An arginine in a loop of KhpA, a bacterial RNA-binding protein, stands out at the site where this antibody Fv is modelled, its positive charge met by acidic side chains from the binder. All structures and binding changes here are computed, and none is confirmed by measurement.

The target sequence: MKEFVEYVARALVDNPDRVQVMETERSGALVLELSVDPSDFGKVIGKQGRVCSAIRALLSCAAGKLGRRVVLNILEPPDGRRAAGEDVAPHEEPAPQA

The starting design: VH: QVQLVQSGAEVKKPGASVKVSCKGSGYTYTQDYTHWVRQAPGQRLEWIGEIDMQFGGDRYNQKFKGRVTLTVDISASTAYMELSSLRSEDTAVYYCARDTGFEIWLEIWGQGTLVTVSS VL: DVVMTQSPLSLPVTPGEPASISCRSSQSLLDSSGEELLNWYLQKPGQSPQLLIYGASNRFSGVPDRFSGSGSGTDFTLKISRVEAEDVGVYYCMQYQDSTLTFGQGTKVEIK

Folding the sequences together gives this model.
Amino acid sequence: MKEFVEYVARALVDNPDRVQVMETERSGALVLELSVDPSDFGKVIGKQGRVCSAIRALLSCAAGKLGRRVVLNILEPPDGRRAAGEDVAPHEEPAPQA
Amino acid sequence: QVQLVQSGAEVKKPGASVKVSCKGSGYTYTQDYTHWVRQAPGQRLEWIGEIDMQFGGDRYNQKFKGRVTLTVDISASTAYMELSSLRSEDTAVYYCARDTGFEIWLEIWGQGTLVTVSS
Amino acid sequence: DVVMTQSPLSLPVTPGEPASISCRSSQSLLDSSGEELLNWYLQKPGQSPQLLIYGASNRFSGVPDRFSGSGSGTDFTLKISRVEAEDVGVYYCMQYQDSTLTFGQGTKVEIK
Repeated sequence: MKEFVEYVARALVDNPDRVQVMETERSGALVLELSVDPSDFGKVIGKQGRVCSAIRALLSCAAGKLGRRVVLNILEPPDGRRAAGEDVAPHEEPAPQA
Repeated sequence: QVQLVQSGAEVKKPGASVKVSCKGSGYTYTQDYTHWVRQAPGQRLEWIGEIDMQFGGDRYNQKFKGRVTLTVDISASTAYMELSSLRSEDTAVYYCARDTGFEIWLEIWGQGTLVTVSS
Repeated sequence: DVVMTQSPLSLPVTPGEPASISCRSSQSLLDSSGEELLNWYLQKPGQSPQLLIYGASNRFSGVPDRFSGSGSGTDFTLKISRVEAEDVGVYYCMQYQDSTLTFGQGTKVEIK
């Protein structure tokens, strides 16, 4: 799954050599953390989050074959700077602690 | 507040199928999964599988391979579990439970659906 | 497959006294981030299960502080410092390593 996300992200960005995917196990799931150059963040999110949602949909379908849950985190740039015209993707939240 | 409301009790004959629904209300998260868990009389809780409420990806306990199908109507926030080729050993209360974060907490449960399989 | 074993399976208690329930897994439940992938649930008579403890030791919101969880790796304990009548029911540990859920046999707590 790491290589799949790397391949897709590198095809979408202007700085493919800055694409990094960390694969870790957390909370029983396979967690993929995608980092890109700050100027490319909007390219992996897409307008109205359409790009990241498409990647997540494919990972959701693959989870059945892997036999475990797969979660994609796209790391925000440290200063929040974004390319012009990009949309903010739906954020991920922890489960509510009522 | 999130609620899970399940369909009513079912009585089935061996060899039939049953489909149980689980309707959620309240809120959604970017990680939103419905789990199915059953409890036969006097037995432990047994996990059946999970379904991604956003994208429909499903996963199963291998013990139920080929007999269970999980589906979702995303726009209705309703998950379904269909169990086929019913046997008397499938008599149980079937629960849905939801987790809405990174961790699998199962913090919200439906009221349970009794499925009785008898000749 | 991960096997979860609880003891005791039946626990009669006198109200006001402590109770302790053990849960053992066939393999370590510690993940690479240092979290224990173990939860505790209570199923009161006639009710659905309810979450008590997550991550081995964290009380879920609204759970009284007389409930505490401890342990790591393969050995876990749920303690009730002073049992009340409303604590009657079946207690389950659950592991979720690899997103695959397994419950213990349950421990039935009842008043003597």

Numbering runs sequentially along each chain, following no antibody scheme. That arginine, target Arg69, forms salt bridges with heavy-chain Glu50 and Asp99. Heavy-chain CDR-H2 lies along the helix around target Ser60, while the light chain meets the loop around target Ser27. Each variant is made from, and compared with, the incumbent, the best design so far.

Q: Would mutating heavy-chain aspartate 58 to histidine and glutamate 107 to phenylalanine make a stronger or a weaker candidate?

A: Weaker, the prediction suggests. Asp58 only grazes target Gly64, and Glu107 has no lasting contact, yet the variant cannot be placed reliably on the target. These sparse contacts do not explain the loss, and neither mutation can be singled out.

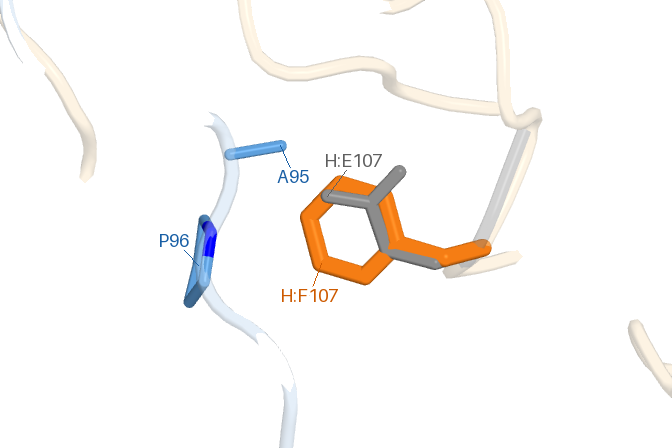
Heavy-chain glutamate 107 to phenylalanine is overlaid on the earlier pose near target Ala95 and Pro96, with the old side chain gray, the new one orange and target residues blue. In every panel, a dashed line is a polar contact in that particular model; a bond that most other predictions lack is treated as absent in the text.

Q: Is mutating light-chain serine 33 to threonine and tyrosine 96 to asparagine bad news for predicted binding?

A: Neither good nor bad, so the incumbent stays. Position 33 loses its faint contact with target Glu25 and Arg26. Tyr96 rests against target Ser27, whereas Asn96 makes a backbone-to-backbone hydrogen bond with target Gly28. Light-chain Asp31 loses its hydrogen bond to target Ser27, but light-chain Asp98 escapes the like charge of target Glu25, so gains and losses may cancel.

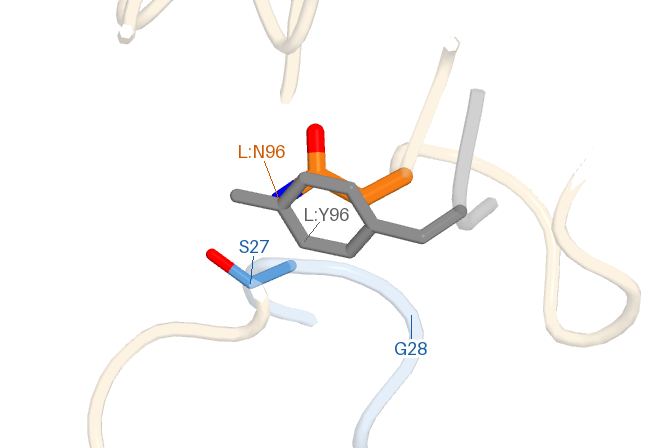
Light-chain tyrosine 96 to asparagine is shown with target Ser27 and Gly28.

Q: Does mutating heavy-chain threonine 100 to leucine and light-chain tyrosine 96 to threonine improve predicted affinity?

A: No, predicted affinity drops sharply. The ring against target Ser27 is gone, and no dependable pose emerges. Since the variant with asparagine at 96 holds level, ring loss alone is a doubtful explanation. Branched threonine may fit poorly, or leucine may disturb CDR-H3, although Thr100 has no stable target contact.

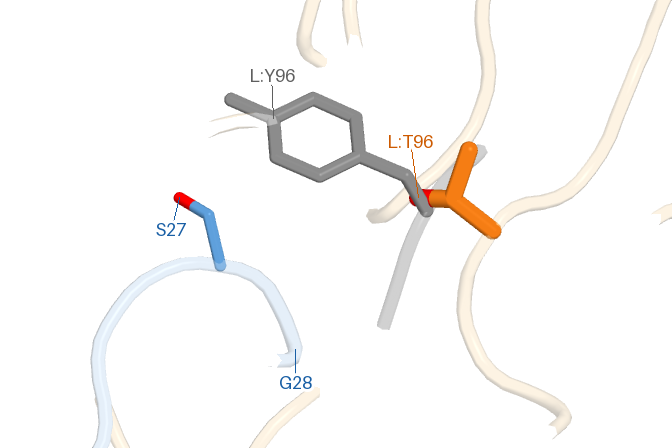
Light-chain tyrosine 96 to threonine is shown with target Ser27 and Gly28.

Q: Is the heavy-chain tryptophan 105 to leucine variant a poorer predicted binder than the incumbent?

A: Yes, it is modelled as poorer. Trp105 makes no persistent target contact, yet with leucine the binder's placement becomes uncertain. The large ring may support CDR-H3 from within the antibody, though the contacts cannot establish that.

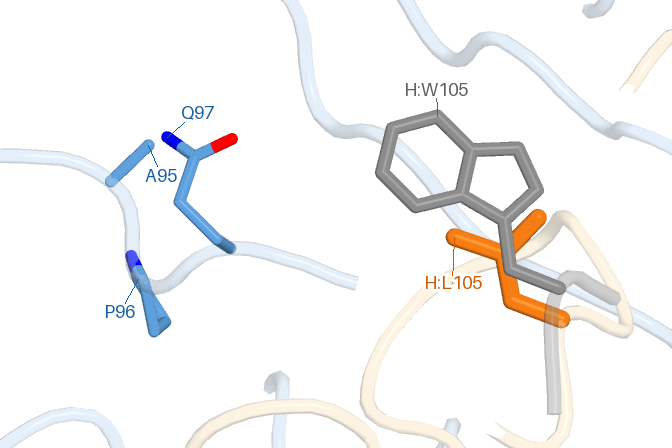
Heavy-chain tryptophan 105 to leucine is shown with target Ala95, Pro96 and Gln97.

Q: Would mutating heavy-chain glutamate 103 to lysine make a stronger or a weaker candidate?

A: Stronger, by prediction, and it becomes the incumbent. Both side chains merely brush target Ser27, so no new contact explains the gain. Reversing the charge may ease longer-range repulsion between the binder's acidic loops and target acids such as Glu25.

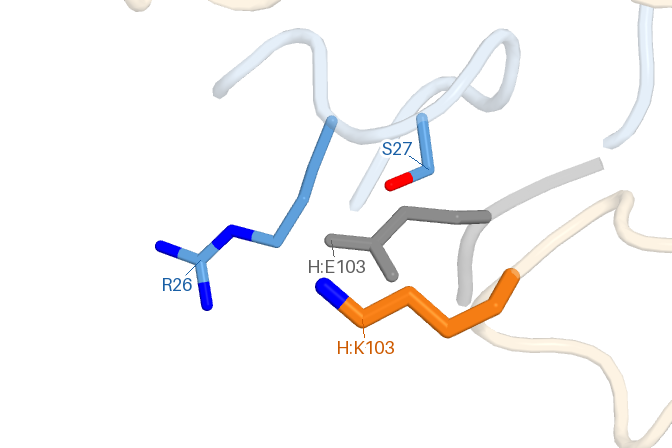
Heavy-chain glutamate 103 to lysine is shown with target Arg26 and Ser27.

Q: Is mutating heavy-chain tyrosine 29 to serine bad news for predicted binding?

A: No, the prediction is good news, and Ser29 joins Lys103 in the incumbent. Neither tyrosine nor serine at this CDR-H1 position keeps contact with the target. Any benefit is presumably indirect, perhaps through the shape of the loop.

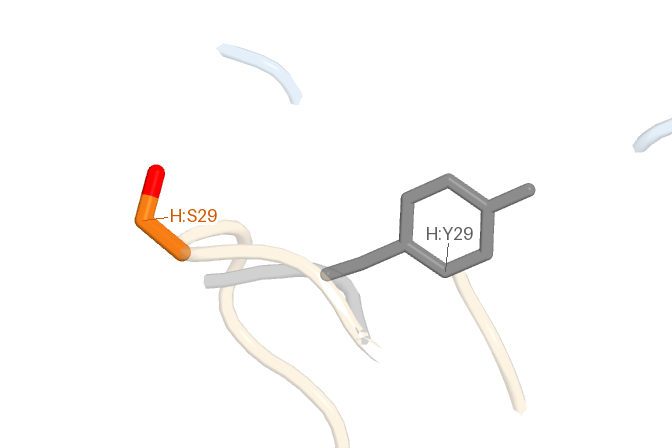
Heavy-chain tyrosine 29 to serine is shown with the old binder overlaid on the new pose and no target residue close enough to draw.

Q: Does mutating heavy-chain tyrosine 33 to phenylalanine and phenylalanine 55 to tyrosine improve predicted affinity?

A: No, predicted affinity is about steady, and neither mutation is kept. The ring at 33 still lies against target Arg69, and the ring at 55 still covers target Ser53, Arg56, Ala57 and Ser60. Preserved aromatic packing may explain the tie, although opposing effects could be hidden within the pair.

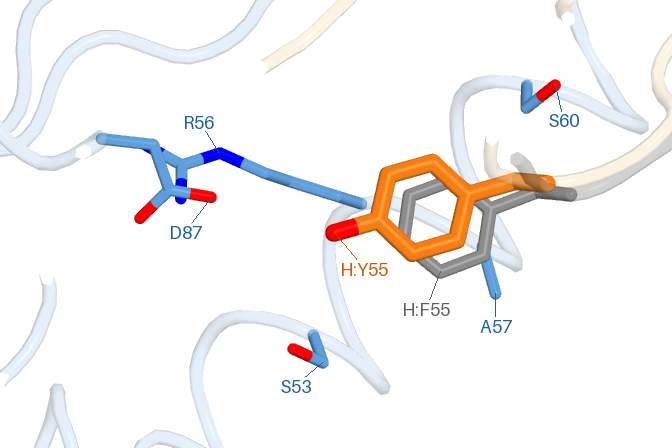
Heavy-chain phenylalanine 55 to tyrosine is shown with target Ser53, Arg56, Ala57 and Ser60.

Q: Is the variant with heavy-chain phenylalanine 102 to tyrosine and lysine 103 to glutamate a poorer predicted binder than the incumbent?

A: Yes, it is computed to be poorer. In the incumbent, Phe102 nestles against target Pro90, His91 and Glu93. In the variant the pose shifts, and Tyr102 and Glu103 only skim target Ser27. Undoing the favorable lysine, which brushes target Ser27 and Arg69, plausibly contributes, but its share cannot be separated from the added hydroxyl's.

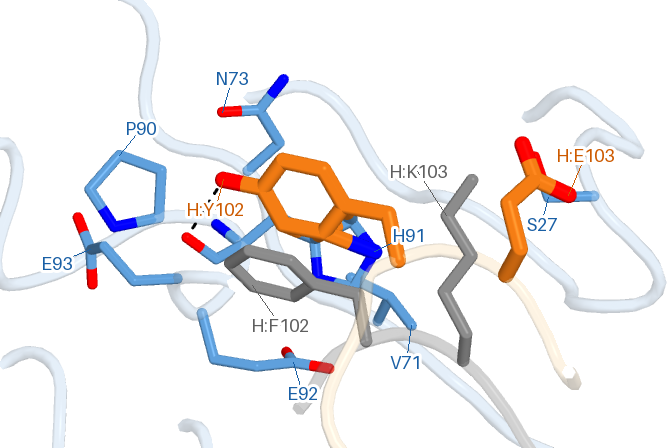
Heavy-chain phenylalanine 102 to tyrosine and lysine 103 to glutamate are shown with target Ser27, Val71, Asn73 and Pro90 through Glu93.

Q: Would mutating heavy-chain glutamine 31 to glutamate and light-chain aspartate 31 to asparagine make a stronger or a weaker candidate?

A: Stronger, the prediction suggests, and both mutations enter the incumbent. Light-chain position 31 trades a hydrogen bond to the target Ser27 backbone for contact with target Glu25, where a neutral amide should be more comfortable than an acid. Heavy-chain position 31 leaves target His91 and sits near target Glu92, a seemingly unfavorable pairing of negative charges. Meanwhile, heavy-chain Phe102 and Ile104 gain backbone hydrogen bonds to target Ser27, as some light-chain bonds to that region are lost. The rearrangement may help, but neither mutation earns the credit alone.

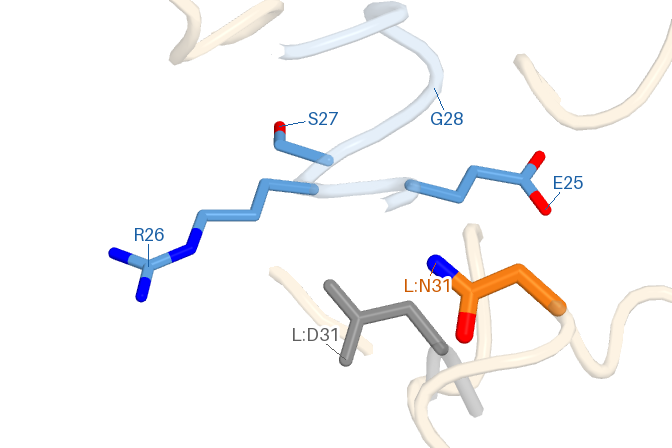
Light-chain aspartate 31 to asparagine is shown with target Glu25 through Gly28.

Q: Is mutating heavy-chain phenylalanine 55 to valine and light-chain leucine 37 to glutamine bad news for predicted binding?

A: Yes, the prediction is very bad news. Phe55 spans the target helix from Ser53 to Ser60, and Leu37 leans on target Ser27; the variant has no trustworthy placement. Valine probably covers too little helix, and polar glutamine may replace leucine's packing poorly. Either or both could be responsible.

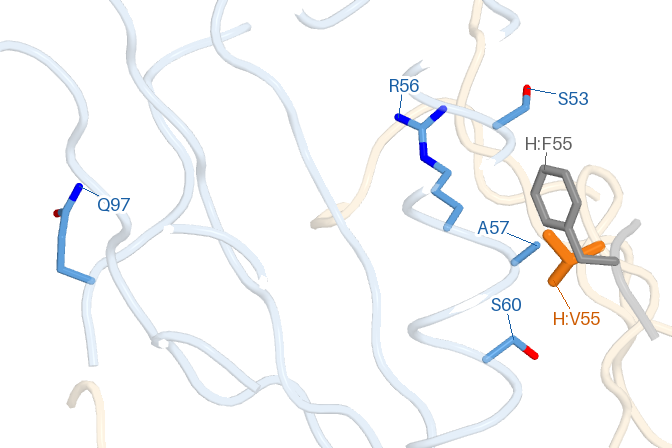
Heavy-chain phenylalanine 55 to valine is shown with target Ser53, Arg56, Ala57 and Ser60.

Q: Does mutating heavy-chain tyrosine 33 to phenylalanine by itself improve predicted affinity?

A: No, predicted affinity drops. The ring still meets target Arg69, but heavy-chain Phe102 and Ile104 lose their backbone hydrogen bonds to target Ser27, and Phe102 picks up target Val71. The hydroxyl may help sustain this CDR-H3 arrangement. That would fit the earlier tie involving Phe33, whose background lacks those bonds, though that variant also carries Tyr55.

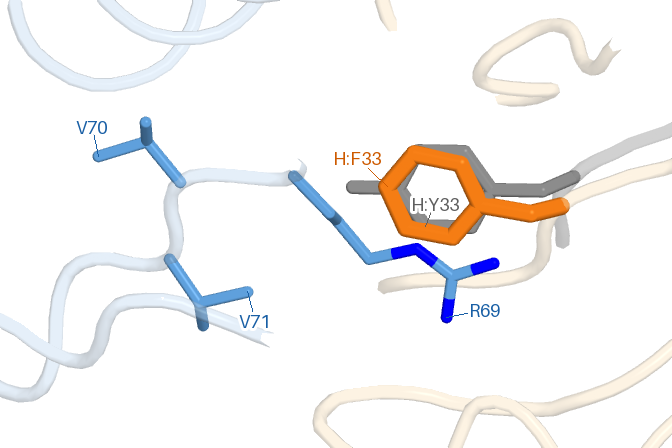
Heavy-chain tyrosine 33 to phenylalanine is shown with target Arg69, Val70 and Val71.

Q: Is the light-chain serine 99 to asparagine variant a poorer predicted binder than the incumbent?

A: No, it is modelled as roughly equivalent, and serine stays. Both residues sit against target Gly67, suggesting room for a slightly larger polar side chain but no reward for it.

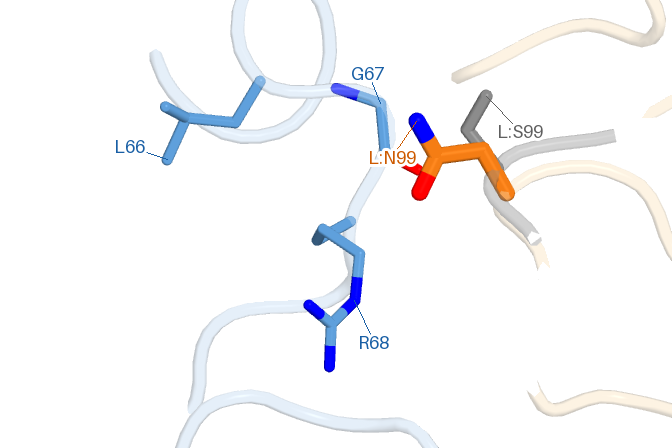
Light-chain serine 99 to asparagine is shown with target Leu66, Gly67 and Arg68.

Q: Would mutating heavy-chain phenylalanine 55 to leucine and light-chain glutamate 35 to aspartate make a stronger or a weaker candidate?

A: Much weaker, by prediction, with no well-defined pose. Leucine is hydrophobic but lacks the flat face that Phe55 lays on the target helix. Aspartate keeps the charge of Glu35 but may be too short to keep its hydrogen bond to the target Ser27 backbone. The pairing leaves the blame unresolved.

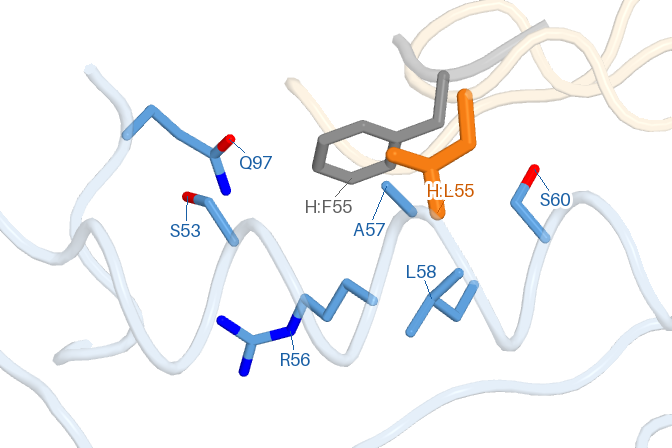
Heavy-chain phenylalanine 55 to leucine is overlaid on the earlier pose near target Ser53, Arg56, Ala57 and Ser60.

Q: Is mutating heavy-chain tyrosine 33 to leucine bad news for predicted binding?

A: Yes, very bad news: the computed complex is no longer reliable. Tyrosine and phenylalanine both lie against target Arg69, and aromatic faces suit arginine's flat, positively charged end. Leucine offers no such face, which may be why it costs more than removing only the hydroxyl.

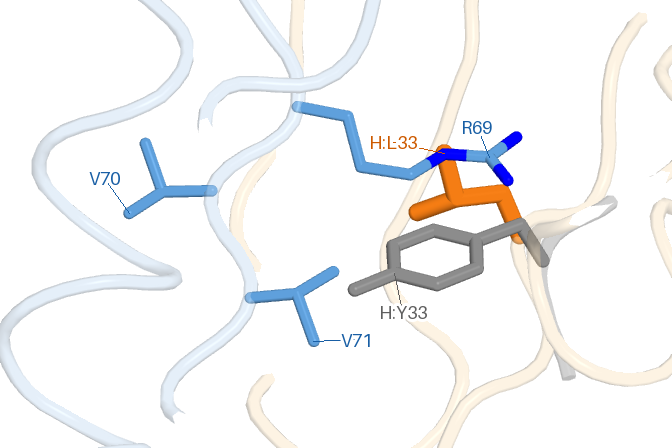
Heavy-chain tyrosine 33 to leucine is overlaid on the earlier pose near target Arg69, Val70 and Val71.

Q: Does mutating heavy-chain arginine 59 to threonine improve predicted affinity?

A: No, predicted affinity falls steeply. Arg59 hydrogen-bonds to the backbone of target Gly67 and lies alongside target Arg68, while Thr59 scarcely reaches target Gly64. Threonine appears too short to do either job.

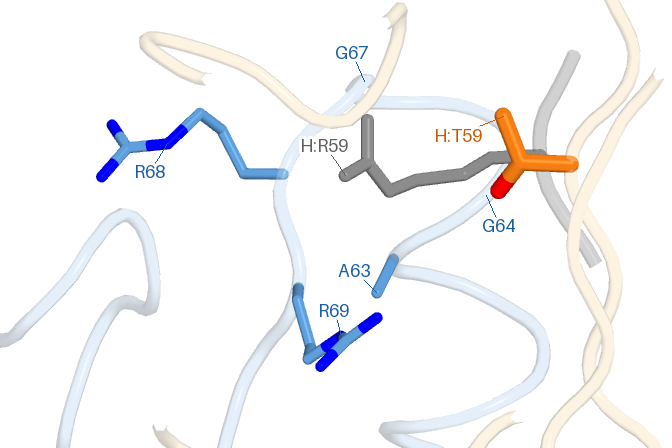
Heavy-chain arginine 59 to threonine is shown with target Gly64, Gly67 and Arg68.

Q: Is the light-chain serine 99 to tyrosine variant a poorer predicted binder than the incumbent?

A: Yes, it is modelled as far poorer. Tyrosine still touches target Gly67, but heavy-chain Arg59 loses its hydrogen bond there. Heavy-chain Phe102 also loses its contact with target Arg26 and its bond to Ser27, and new contacts elsewhere apparently fail to compensate. Since asparagine is tolerated, crowding by the bulky ring is a likely cause.

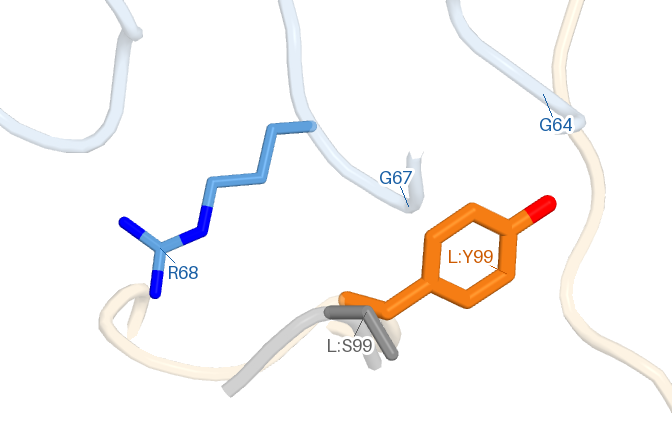
Light-chain serine 99 to tyrosine is shown with target Gly64, Gly67 and Arg68.

Q: Would mutating heavy-chain arginine 59 to glutamate make a stronger or a weaker candidate?

A: Far weaker, the prediction suggests, and the binder finds no convincing placement. An acid might seem a natural partner for target Arg68, but glutamate cannot donate a hydrogen bond to the target Gly67 backbone as arginine can. Together with the threonine variant, this suggests that reach and hydrogen-bond donation matter more here than simple charge pairing.

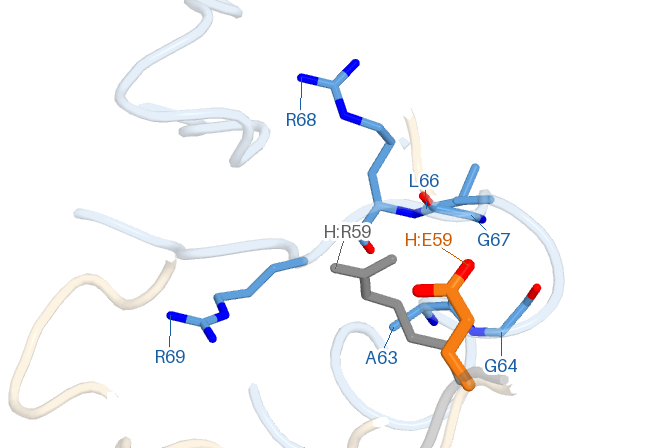
Heavy-chain arginine 59 to glutamate is overlaid on the earlier pose near target Gly64, Gly67 and Arg68.

The best design overall carries heavy-chain tyrosine 29 to serine, glutamine 31 to glutamate and glutamate 103 to lysine, plus light-chain aspartate 31 to asparagine. It is predicted to be far better than the start, with a confidently modelled interface.

Its sequence: VH: QVQLVQSGAEVKKPGASVKVSCKGSGYTSTEDYTHWVRQAPGQRLEWIGEIDMQFGGDRYNQKFKGRVTLTVDISASTAYMELSSLRSEDTAVYYCARDTGFKIWLEIWGQGTLVTVSS VL: DVVMTQSPLSLPVTPGEPASISCRSSQSLLNSSGEELLNWYLQKPGQSPQLLIYGASNRFSGVPDRFSGSGSGTDFTLKISRVEAEDVGVYYCMQYQDSTLTFGQGTKVEIK

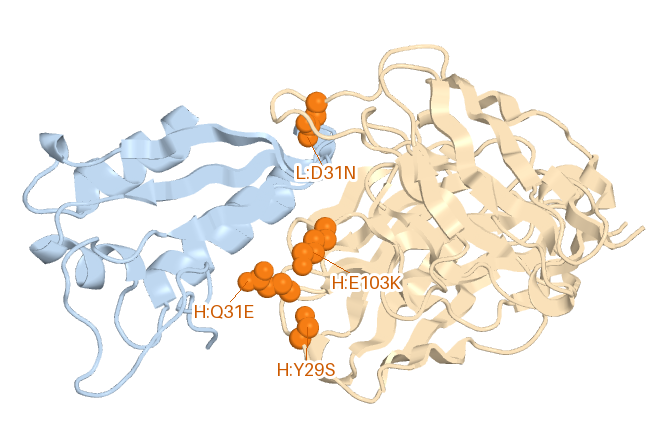
The final complex shows the target in pale blue and the binder in pale orange, with side chains that differ from the start as orange spheres.

Against KhpA, the predictions favor a binder that gives target Arg69 an aromatic face, preferably tyrosine, at heavy-chain position 33. Heavy-chain His35, Glu50 and Asp99 complete that pocket, though no variant tests them. The target helix appears to want phenylalanine or tyrosine at heavy-chain 55, on evidence from paired mutations only. Around target Gly67, the preference is for arginine's long, hydrogen-donating side chain at heavy-chain 59 and a small polar residue at light-chain 99.

Along target Glu25 to Gly28, the favored design offers CDR-H3 backbone hydrogen bonds and fewer acids, with heavy-chain Lys103 and light-chain Asn31, while retaining light-chain Glu35 and Leu37. Away from direct contact, the predictions prefer heavy-chain Ser29 and Trp105. They argue against aliphatic replacements for the rings at heavy-chain 33, 55 and 105, a short or acidic residue at heavy-chain 59, and a bulky ring at light-chain 99.